# Fitting a nanobody to the helices of a Mycoavidus hydrolase

Our target was a hydrolase from Mycoavidus, or possibly one domain of it. The site was a helical surface where hydrophobic and aromatic side chains lay among polar and charged ones.

The target sequence: MWSKLIAVKRRREERLRIAIHQVEMQMSELKTARAKLDEQRLKVMQQWQALSAQTSVRRPNGIEELLQELSHYNLTATNFEQESRQLDEKIEGLQQQLKEHNTLLRQCIAKQEKLKLIEKQPR

The starting binder, a 124-residue nanobody: QVQLVESGGSLVQPGGSLRLSCAASGRSISDYVIGWFRQAPGKEREFVAAINGNGGSTNYADSAKGRFTLSRDNTKNTVYLQMNSLKPDDTAVYYCAALDYLIISRREELYDYWGQGTQVTVSS

A model of the two together, with the target as the first chain:
């Protein structure tokens, strides 16, 4: 009786540990993508600063070229900002999942230890 | 750092279609703006179209709008230029180029990496 119940709790513990590992791997991937996105946002800002400072303004049609480049800058910057918010929301969701799984894991381990003590009691 | 190889150029009749490929190696196309330029005999090289490798936004020259379509395949690290309704005026060597930034620009002097070109001929 008790050994079968302990075995059931051990299988649940294993499934929880697998689920935790999967969430941790997903979160690591998202954090890496988030850091790369910050890097690319800096590059885009630096590119715009270089473009606006030098070449387009000095040519006969430079105003039109600069306005086109500004439009592409704004589109790119807006897309990065939206992607950043989406990544942050996903990371926050995974953090909550991890907290919930860790709570369930601690409870499962505590129940196993209680059952092992009961199994060892004389009588 | 990135290397680009164009392919798909050939002889085609007016009104025909052709798909050019720009295969990249060394780095992911998601780090670049990939542009297509062309040079007809005796003329200056001109912008055709460009795609932001990260977000997929596109920009087309007026001569290409409605007839040419850019796409990308990240698993093959390749950008495609689908050319429809081809005209004799489209005859040129087509070049693929990469800009190591993510703002699309038509200014060819900003593109640091160039392929060797592929010949497209639209024969009357």
């Amino acid at each position: 009786m008790w050994s079968k119940l302990i075995a059931v709790k051990r299988r649940r513990e294993e499934r929880l540990r697998i689920a935790i590992h999967q969430v941790e791997m997903q979160m690591s991937e998202l954090k890496t993508a988030r850091a790369k996105l910050d890097e690319q946002r800096l590059k885009v800002m630096q590119q715009w600063q270089a473009l606006s400072a030098q070449t387009s303004v000095r040519r006969p049609n430079g105003i039109e070229e600069l306005l086109q480049e500004l439009s592409h800058y704004n589109l790119t910057a807006t897309n990065f900002e939206q992607e950043s918010r989406q990544l942050d929301e996903k990371i926050e969701g995974l953090q909550q999942q991890l907290k919930e799984h860790n709570t369930l894991l601690r409870q499962c381990i505590a129940k196993q230890e209680k059952l092992k003590l009961i199994e060892k009691q004389p009588r | 750092q990135v290397q680009l190889v164009e392919s798909g150029g050939s002889l085609v009749q007016p009104g025909g279609s052709l798909r050019l490929s720009c295969a990249a190696s060394g780095r992911s196309i998601s780090d670049y703006v990939i542009g297509w330029f062309r040079q007809a005999p005796g003329k200056e090289r001109e912008f055709v179209a460009a795609i932001n490798g990260n977000g997929g936004s596109t920009n087309y020259a007026d001569s290409a709008k409605g007839r040419f379509t850019l796409s990308r395949d990240n698993t093959k690290n390749t950008v495609y230029l689908q050319m429809n309704s081809l005209k004799p005026d489209d005859t040129a060597v087509y070049y693929c180029a990469a800009l190591d930034y993510l703002i699309i620009s038509r200014r060819e002097e900003l593109y640091d990496y160039w392929g060797q070109g592929t010949q497209v001929t639209v024969s009357s």

Numbering ran sequentially along each chain, with no antibody scheme. Plausible as they may seem, all the structures and binding effects here were computed, not measured. A script made each candidate by changing the best design so far, which we will call the reference.

## 1. Positions 101, 103 and 109

As for histidine in place of Tyr101, asparagine in place of Ile103 and tryptophan in place of Glu109, all in the binder's CDR3 loop, the prediction was looser binding. Ile103 had nestled among the target's Val44, Gln47, Trp48, His72 and Tyr73. Tyr101 had leaned on target Gln47, and Glu109 had paired with target Arg59. No reliable pose emerged. Polar asparagine probably suited that largely hydrophobic patch poorly, but the changes could not be separated.

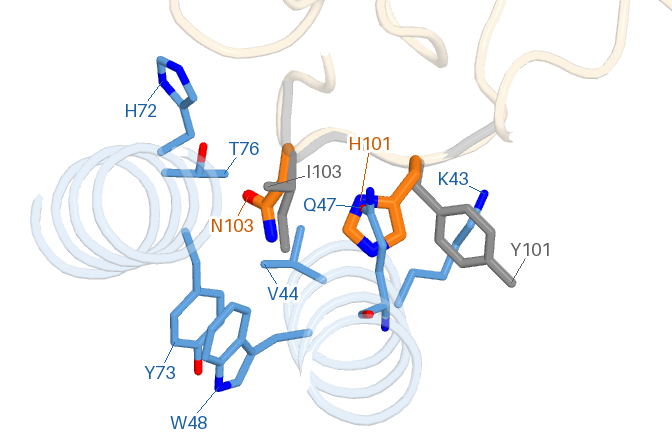
Asparagine in place of Ile103 and histidine in place of Tyr101, overlaid on the reference pose, with old side chains gray, new ones orange and target residues, including Gln47 and Trp48, blue. In every panel, a dashed line is a polar contact in that particular model; the text goes by what most predictions agree on, which may be fewer bonds.

## 2. Position 57

With glutamate in place of Ser57, the binder was predicted to grip the target worse. This CDR2 serine had only grazed target Leu75. The candidate could not be placed with confidence, and so faint a contact did not explain the loss.

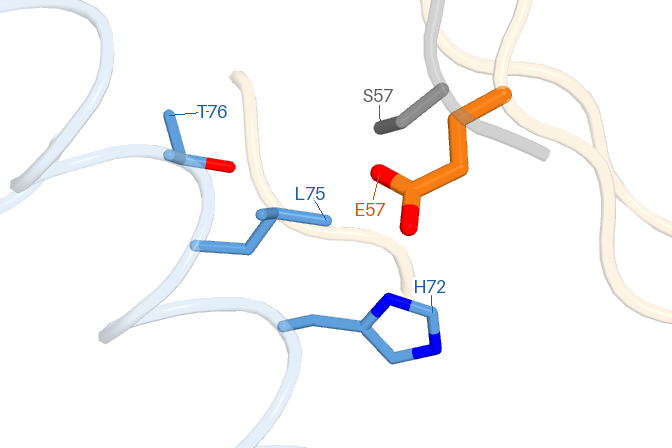
Glutamate in place of Ser57, beside target His72, Leu75 and Thr76.

## 3. Positions 31, 105 and 109

Swapped into the reference, threonine in place of Asp31, asparagine in place of Ser105 and aspartate in place of Glu109 impaired predicted binding. Asp31, in CDR1, had brushed target Lys36 and Gln40, while Ser105 had hydrogen-bonded to target Glu69. The new pose was uncertain. Perhaps that bond suffered, or the shorter acid at 109 fell short of target Arg59.

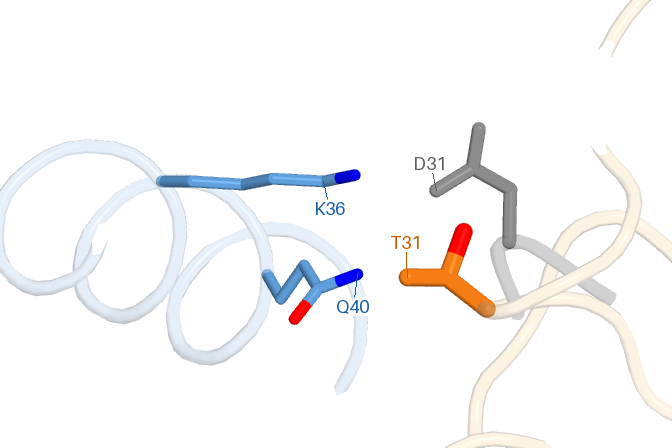
Threonine in place of Asp31, overlaid on the reference pose near target Lys36 and Gln40.

## 4. Positions 99, 102 and 106

Computationally, the candidate carrying arginine in place of Leu99, isoleucine in place of Leu102 and glycine in place of Arg106 bound comparably to the reference. Leu102 had rested against target Gln40, Val44 and Phe80. Isoleucine met Lys43 and Val44, keeping a backbone hydrogen bond to target Gln47 but losing the one to Thr76. Binder Ile103 also let go of target His72.

Neither residue at 99 engaged the target steadily, and Arg106 had only skimmed target Gln68, which may explain the tolerance. The starting design remained the reference.

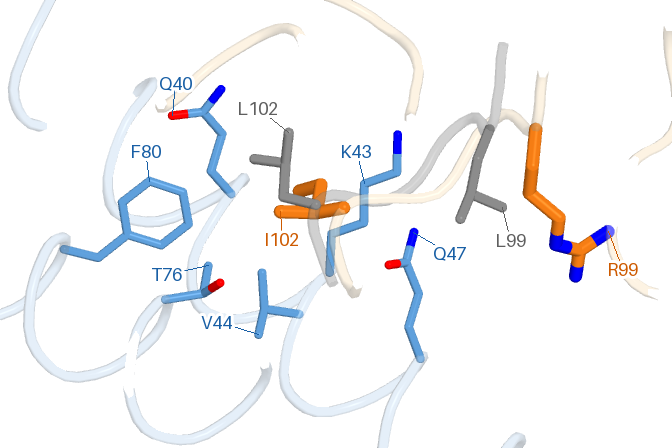
Isoleucine in place of Leu102 and arginine in place of Leu99, with target Lys43, Val44 and Phe80.

## 5. Position 103

Next came methionine in place of Ile103, and the predicted call was reduced binding. Methionine kept the hydrophobic character but was longer and more flexible. It may have settled less well against target Val44, Trp48 and Tyr73 in this setting, though there was no trustworthy pose to inspect.

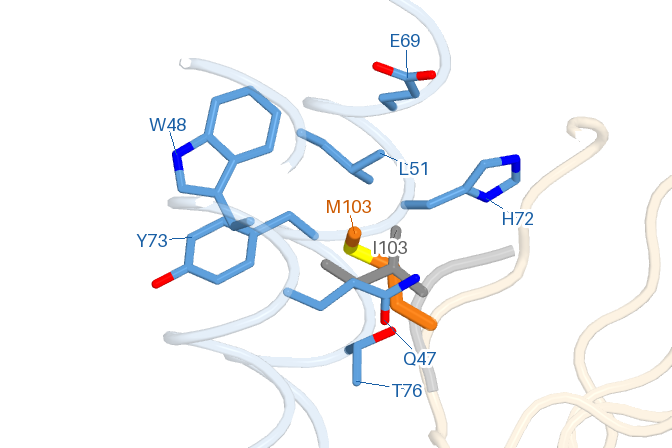
Methionine in place of Ile103, among target Trp48, His72 and Tyr73.

## 6. Position 56

For lysine in place of Gly56, the prediction was far tighter binding. The CDR2 glycine had made no lasting contact, and lysine merely brushed target Asn79. Elsewhere, binder Leu102 gained packing against target Lys43, and binder Arg107 a hydrogen bond to the backbone of target Leu51. The binder also gave up contacts, from its Asn54, Leu102 and Arg107 to the target's Phe80, Thr76 and Glu65, respectively.

These exchanges did not readily explain so large a gain, although attraction between the lysine and nearby target Glu83 may have helped. This candidate became the reference.

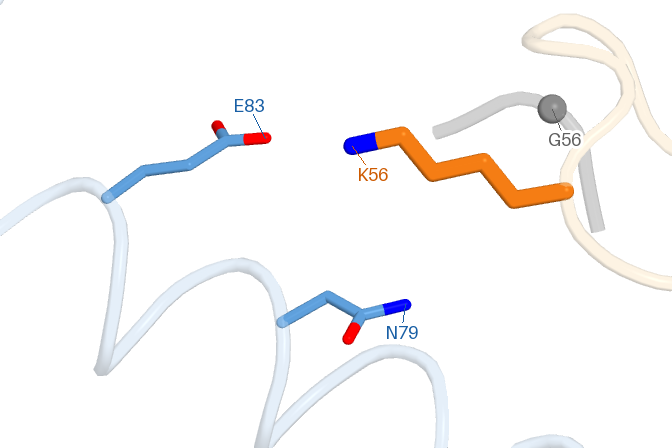
Lysine in place of Gly56, near target Asn79 and Glu83.

## 7. Positions 100, 103 and 106

With proline in place of Asp100, leucine in place of Ile103 and histidine in place of Arg106, the modelled grip was far worse. In the new reference, Asp100 formed a salt bridge with target Lys43, Arg106 hydrogen-bonded to target Gln68, and the patch around Ile103 extended to target Leu51 and Glu69. The candidate found no convincing pose. Proline removed a charge and would constrain the loop, but any of the changes could have contributed.

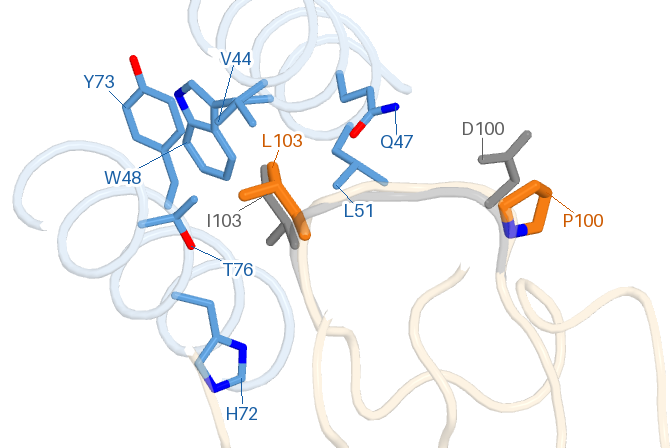
Leucine in place of Ile103 and proline in place of Asp100, with target Val44, Trp48 and Tyr73.

## 8. Position 103

Introduced into the reference, valine in place of Ile103 severely impaired predicted binding. Valine kept isoleucine's branching but was a carbon smaller. With the pose unresolved, we could only infer that it underfilled the space beside target Trp48 and Tyr73.

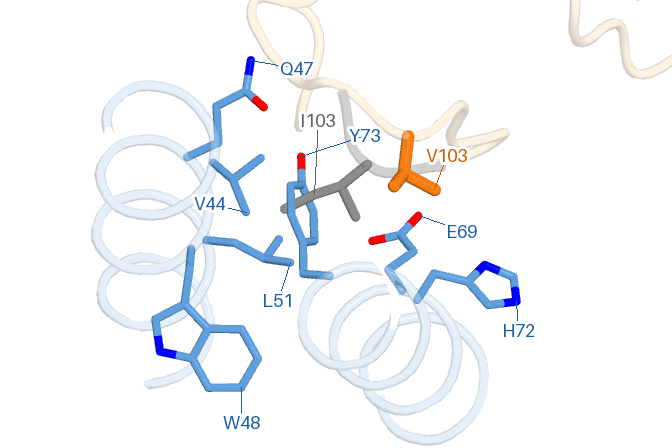
Valine in place of Ile103, among target Val44, Trp48 and Tyr73.

## 9. Positions 57, 101 and 105

In the computation, the binder carrying tyrosine in place of Ser57 and histidines in place of Tyr101 and Ser105 compared very unfavorably with the reference. Ser57 had lightly touched target His72 and Leu75, Tyr101 had covered target Gln47 and Leu51, and Ser105 had bonded to target Glu69. Rings replacing small serines might have crowded the interface, but no dependable pose showed it.

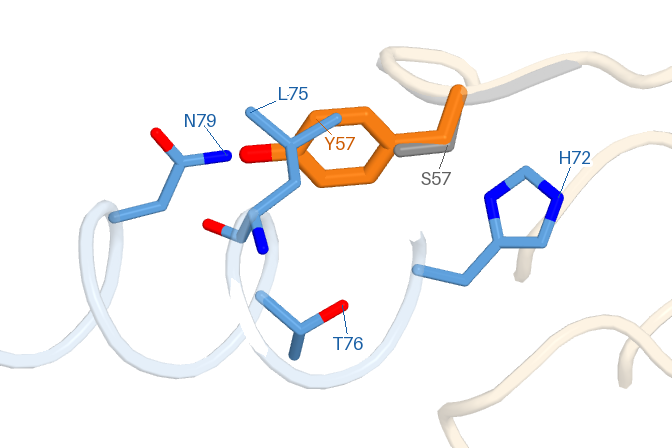
Tyrosine in place of Ser57, overlaid on the reference pose near target His72 and Leu75.

## 10. Positions 101, 104 and 107

Then came arginine in place of Tyr101, leucine in place of Ile104 and lysine in place of Arg107, with a forecast of greatly reduced binding. Ile104 had lain against target His72, while Arg107 had linked target Glu69 and the Leu51 backbone. The candidate's placement was unclear. Lysine kept the charge without arginine's broad hydrogen-bonding group, one possible cost alongside the lost ring at 101.

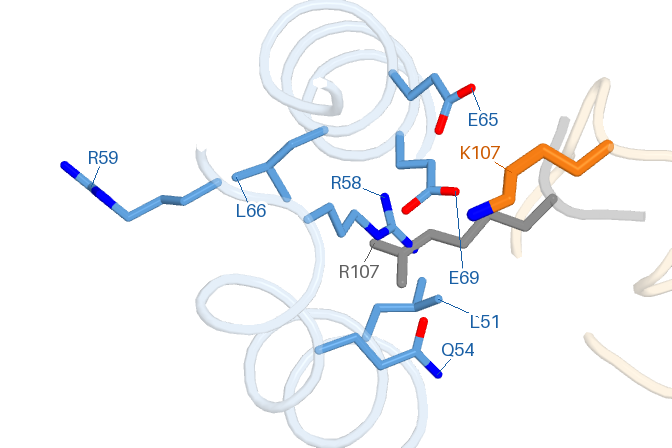
Lysine in place of Arg107, near target Leu51, Glu65 and Glu69.

## 11. Positions 102, 103 and 105

As for glutamine in place of Leu102, asparagine in place of Ile103 and isoleucine in place of Ser105, binding was expected to be far looser. Leu102 and Ile103 had covered much of the target's hydrophobic surface, including Val44, Trp48 and Phe80. No clear pose remained. Burying polar amides there would probably be costly, and the hydroxyl that bonded to target Glu69 was gone too.

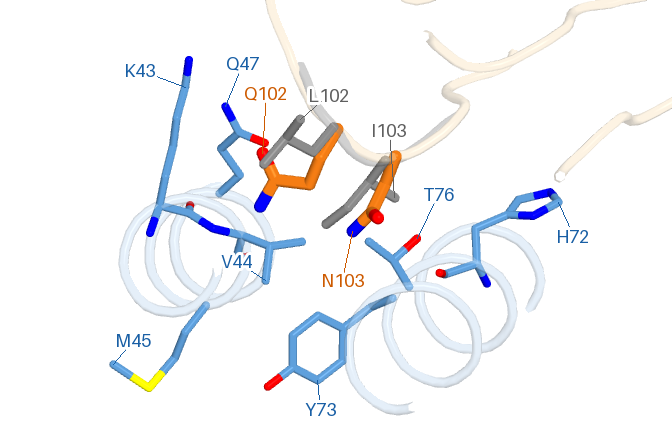
Asparagine in place of Ile103 and glutamine in place of Leu102, overlaid on the reference pose near target Val44 and Tyr73.

## 12. Position 103

With methionine in place of Ile103, now alongside binder Lys56, the predicted grip was worse. This time the contacts could be read: methionine kept target Val44, Trp48, Leu51 and Tyr73 but lost Gln47, Glu69 and His72. Binder Arg107 also lost its bond to the target's Leu51 backbone. Shape apparently mattered as well as hydrophobicity.

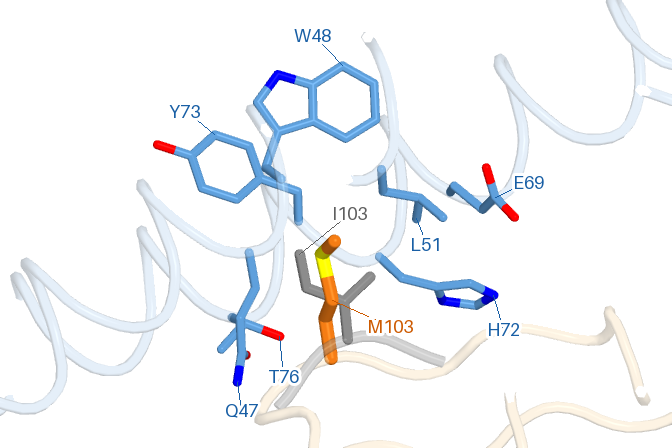
Methionine in place of Ile103, with target Trp48, Leu51 and Tyr73.

## 13. Position 100

Swapped into the reference, tyrosine in place of Asp100 sharply impaired computed binding. A bulky, neutral ring could not reproduce aspartate's salt bridge to target Lys43. Either the lost charge or the added size might have been responsible, since the pose was left in doubt.

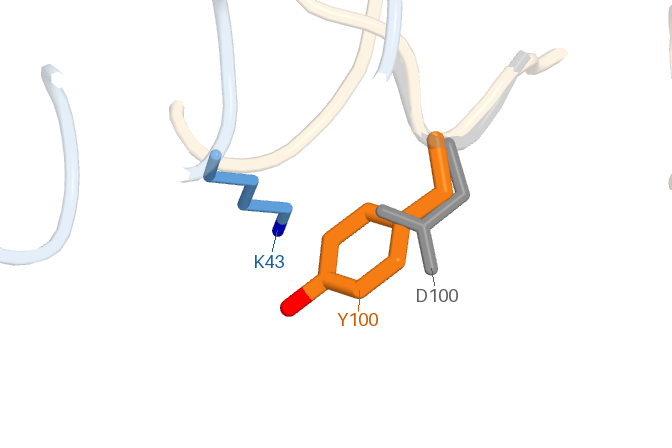
Tyrosine in place of Asp100, overlaid on the reference pose beside target Lys43.

## 14. Position 107

Computationally, the candidate carrying glycine in place of Arg107 bound much less favorably than the reference. Glycine had no side chain to pair with target Glu69 or reach the Leu51 backbone, and it may also have slackened CDR3. No bound arrangement stood out.

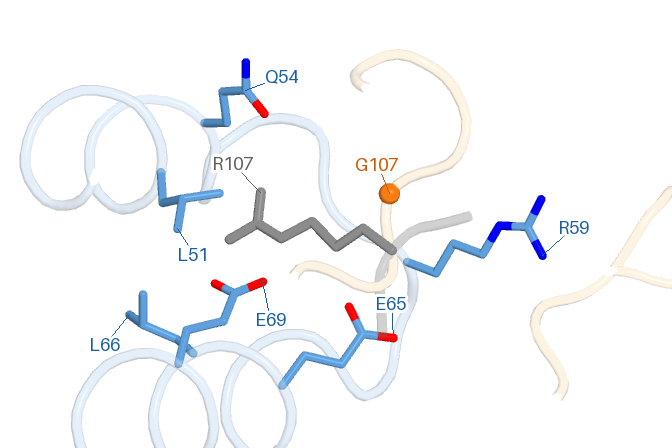
Glycine in place of Arg107, near target Leu51, Glu65 and Glu69.

## 15. Positions 57, 103 and 105

Next were glutamate in place of Ser57, methionine in place of Ile103 and leucine in place of Ser105, and the predicted call was enhanced binding. Where serine had hardly reached, Glu57 lay against target Leu75 and Thr76 and hydrogen-bonded to Thr76 and Asn79. Met103 sat among target Val44, Gln47, Trp48, Tyr73 and Thr76. Leu105 gave up the hydrogen bond to target Glu69 but still touched it and reached Leu51.

Binder Asp100 gained a backbone hydrogen bond to target Gln47, and Arg107 traded its Leu51 bond for a salt bridge with target Glu65. Binder Tyr101 and Ile104 released target Leu51 and His72, respectively.

Glu57 and Met103 had each done worse alone, although Glu57 was tried before Lys56 arrived. Their value seemed to depend on their surroundings, and no single change could take the credit. All three entered the reference.

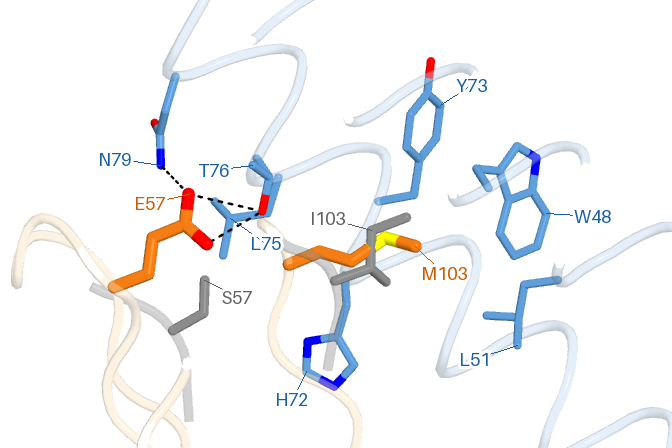
Methionine in place of Ile103 and glutamate in place of Ser57, with target Trp48, Leu75, Thr76 and Asn79.

## 16. Position 101

For aspartate in place of Tyr101, the prediction was far looser binding. The tyrosine had rested on target Gln47, and a short acid would probably cover that surface poorly and resist leaving water. The candidate had no reliable pose, and the reference stood.

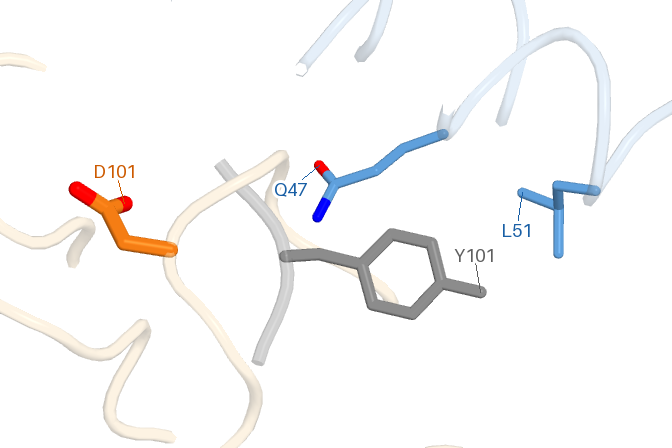
Aspartate in place of Tyr101, overlaid on the reference pose near target Gln47 and Leu51.

## What the predictions favored

The best design was candidate 15, carrying Lys56, Glu57, Met103 and Leu105. It was predicted to bind far better than the start, with moderate confidence in its interface.

Its sequence: QVQLVESGGSLVQPGGSLRLSCAASGRSISDYVIGWFRQAPGKEREFVAAINGNGKETNYADSAKGRFTLSRDNTKNTVYLQMNSLKPDDTAVYYCAALDYLMILRREELYDYWGQGTQVTVSS

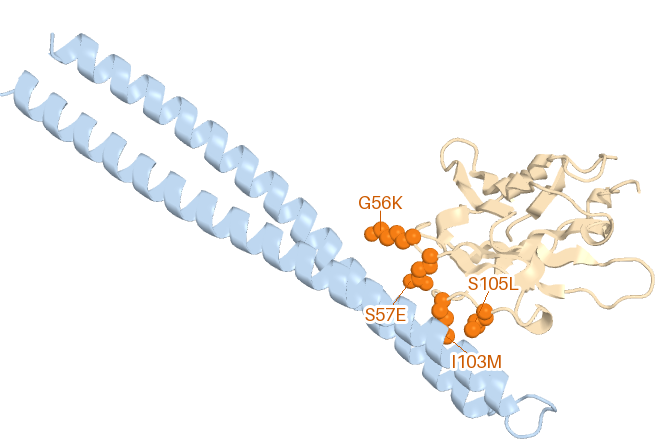
The final complex, with the target pale blue, the binder pale orange and side chains that differ from the start as orange spheres.

So what did this target want? The predictions favored a hydrophobic center in CDR3: Leu102 against target Val44 and Phe80, residue 103 against target Trp48 and Tyr73, and Tyr101 on target Gln47. At 103, isoleucine won every single-change comparison, and methionine came out ahead only together with Glu57 and Leu105.

Around that center, they favored complementary charges and hydrogen bonds. In the final model, binder Lys56 paired with target Glu83, Arg107 paired with target Glu65 and Glu69, and Glu57 bonded to target Thr76 and Asn79. Asp100 also appeared worth keeping.

The changes to avoid, by these predictions, were tyrosine at 100, aspartate at 101, valine at 103 and glycine at 107. Polar amides at 102 and 103 looked unfavorable too, though they were only tried alongside other changes.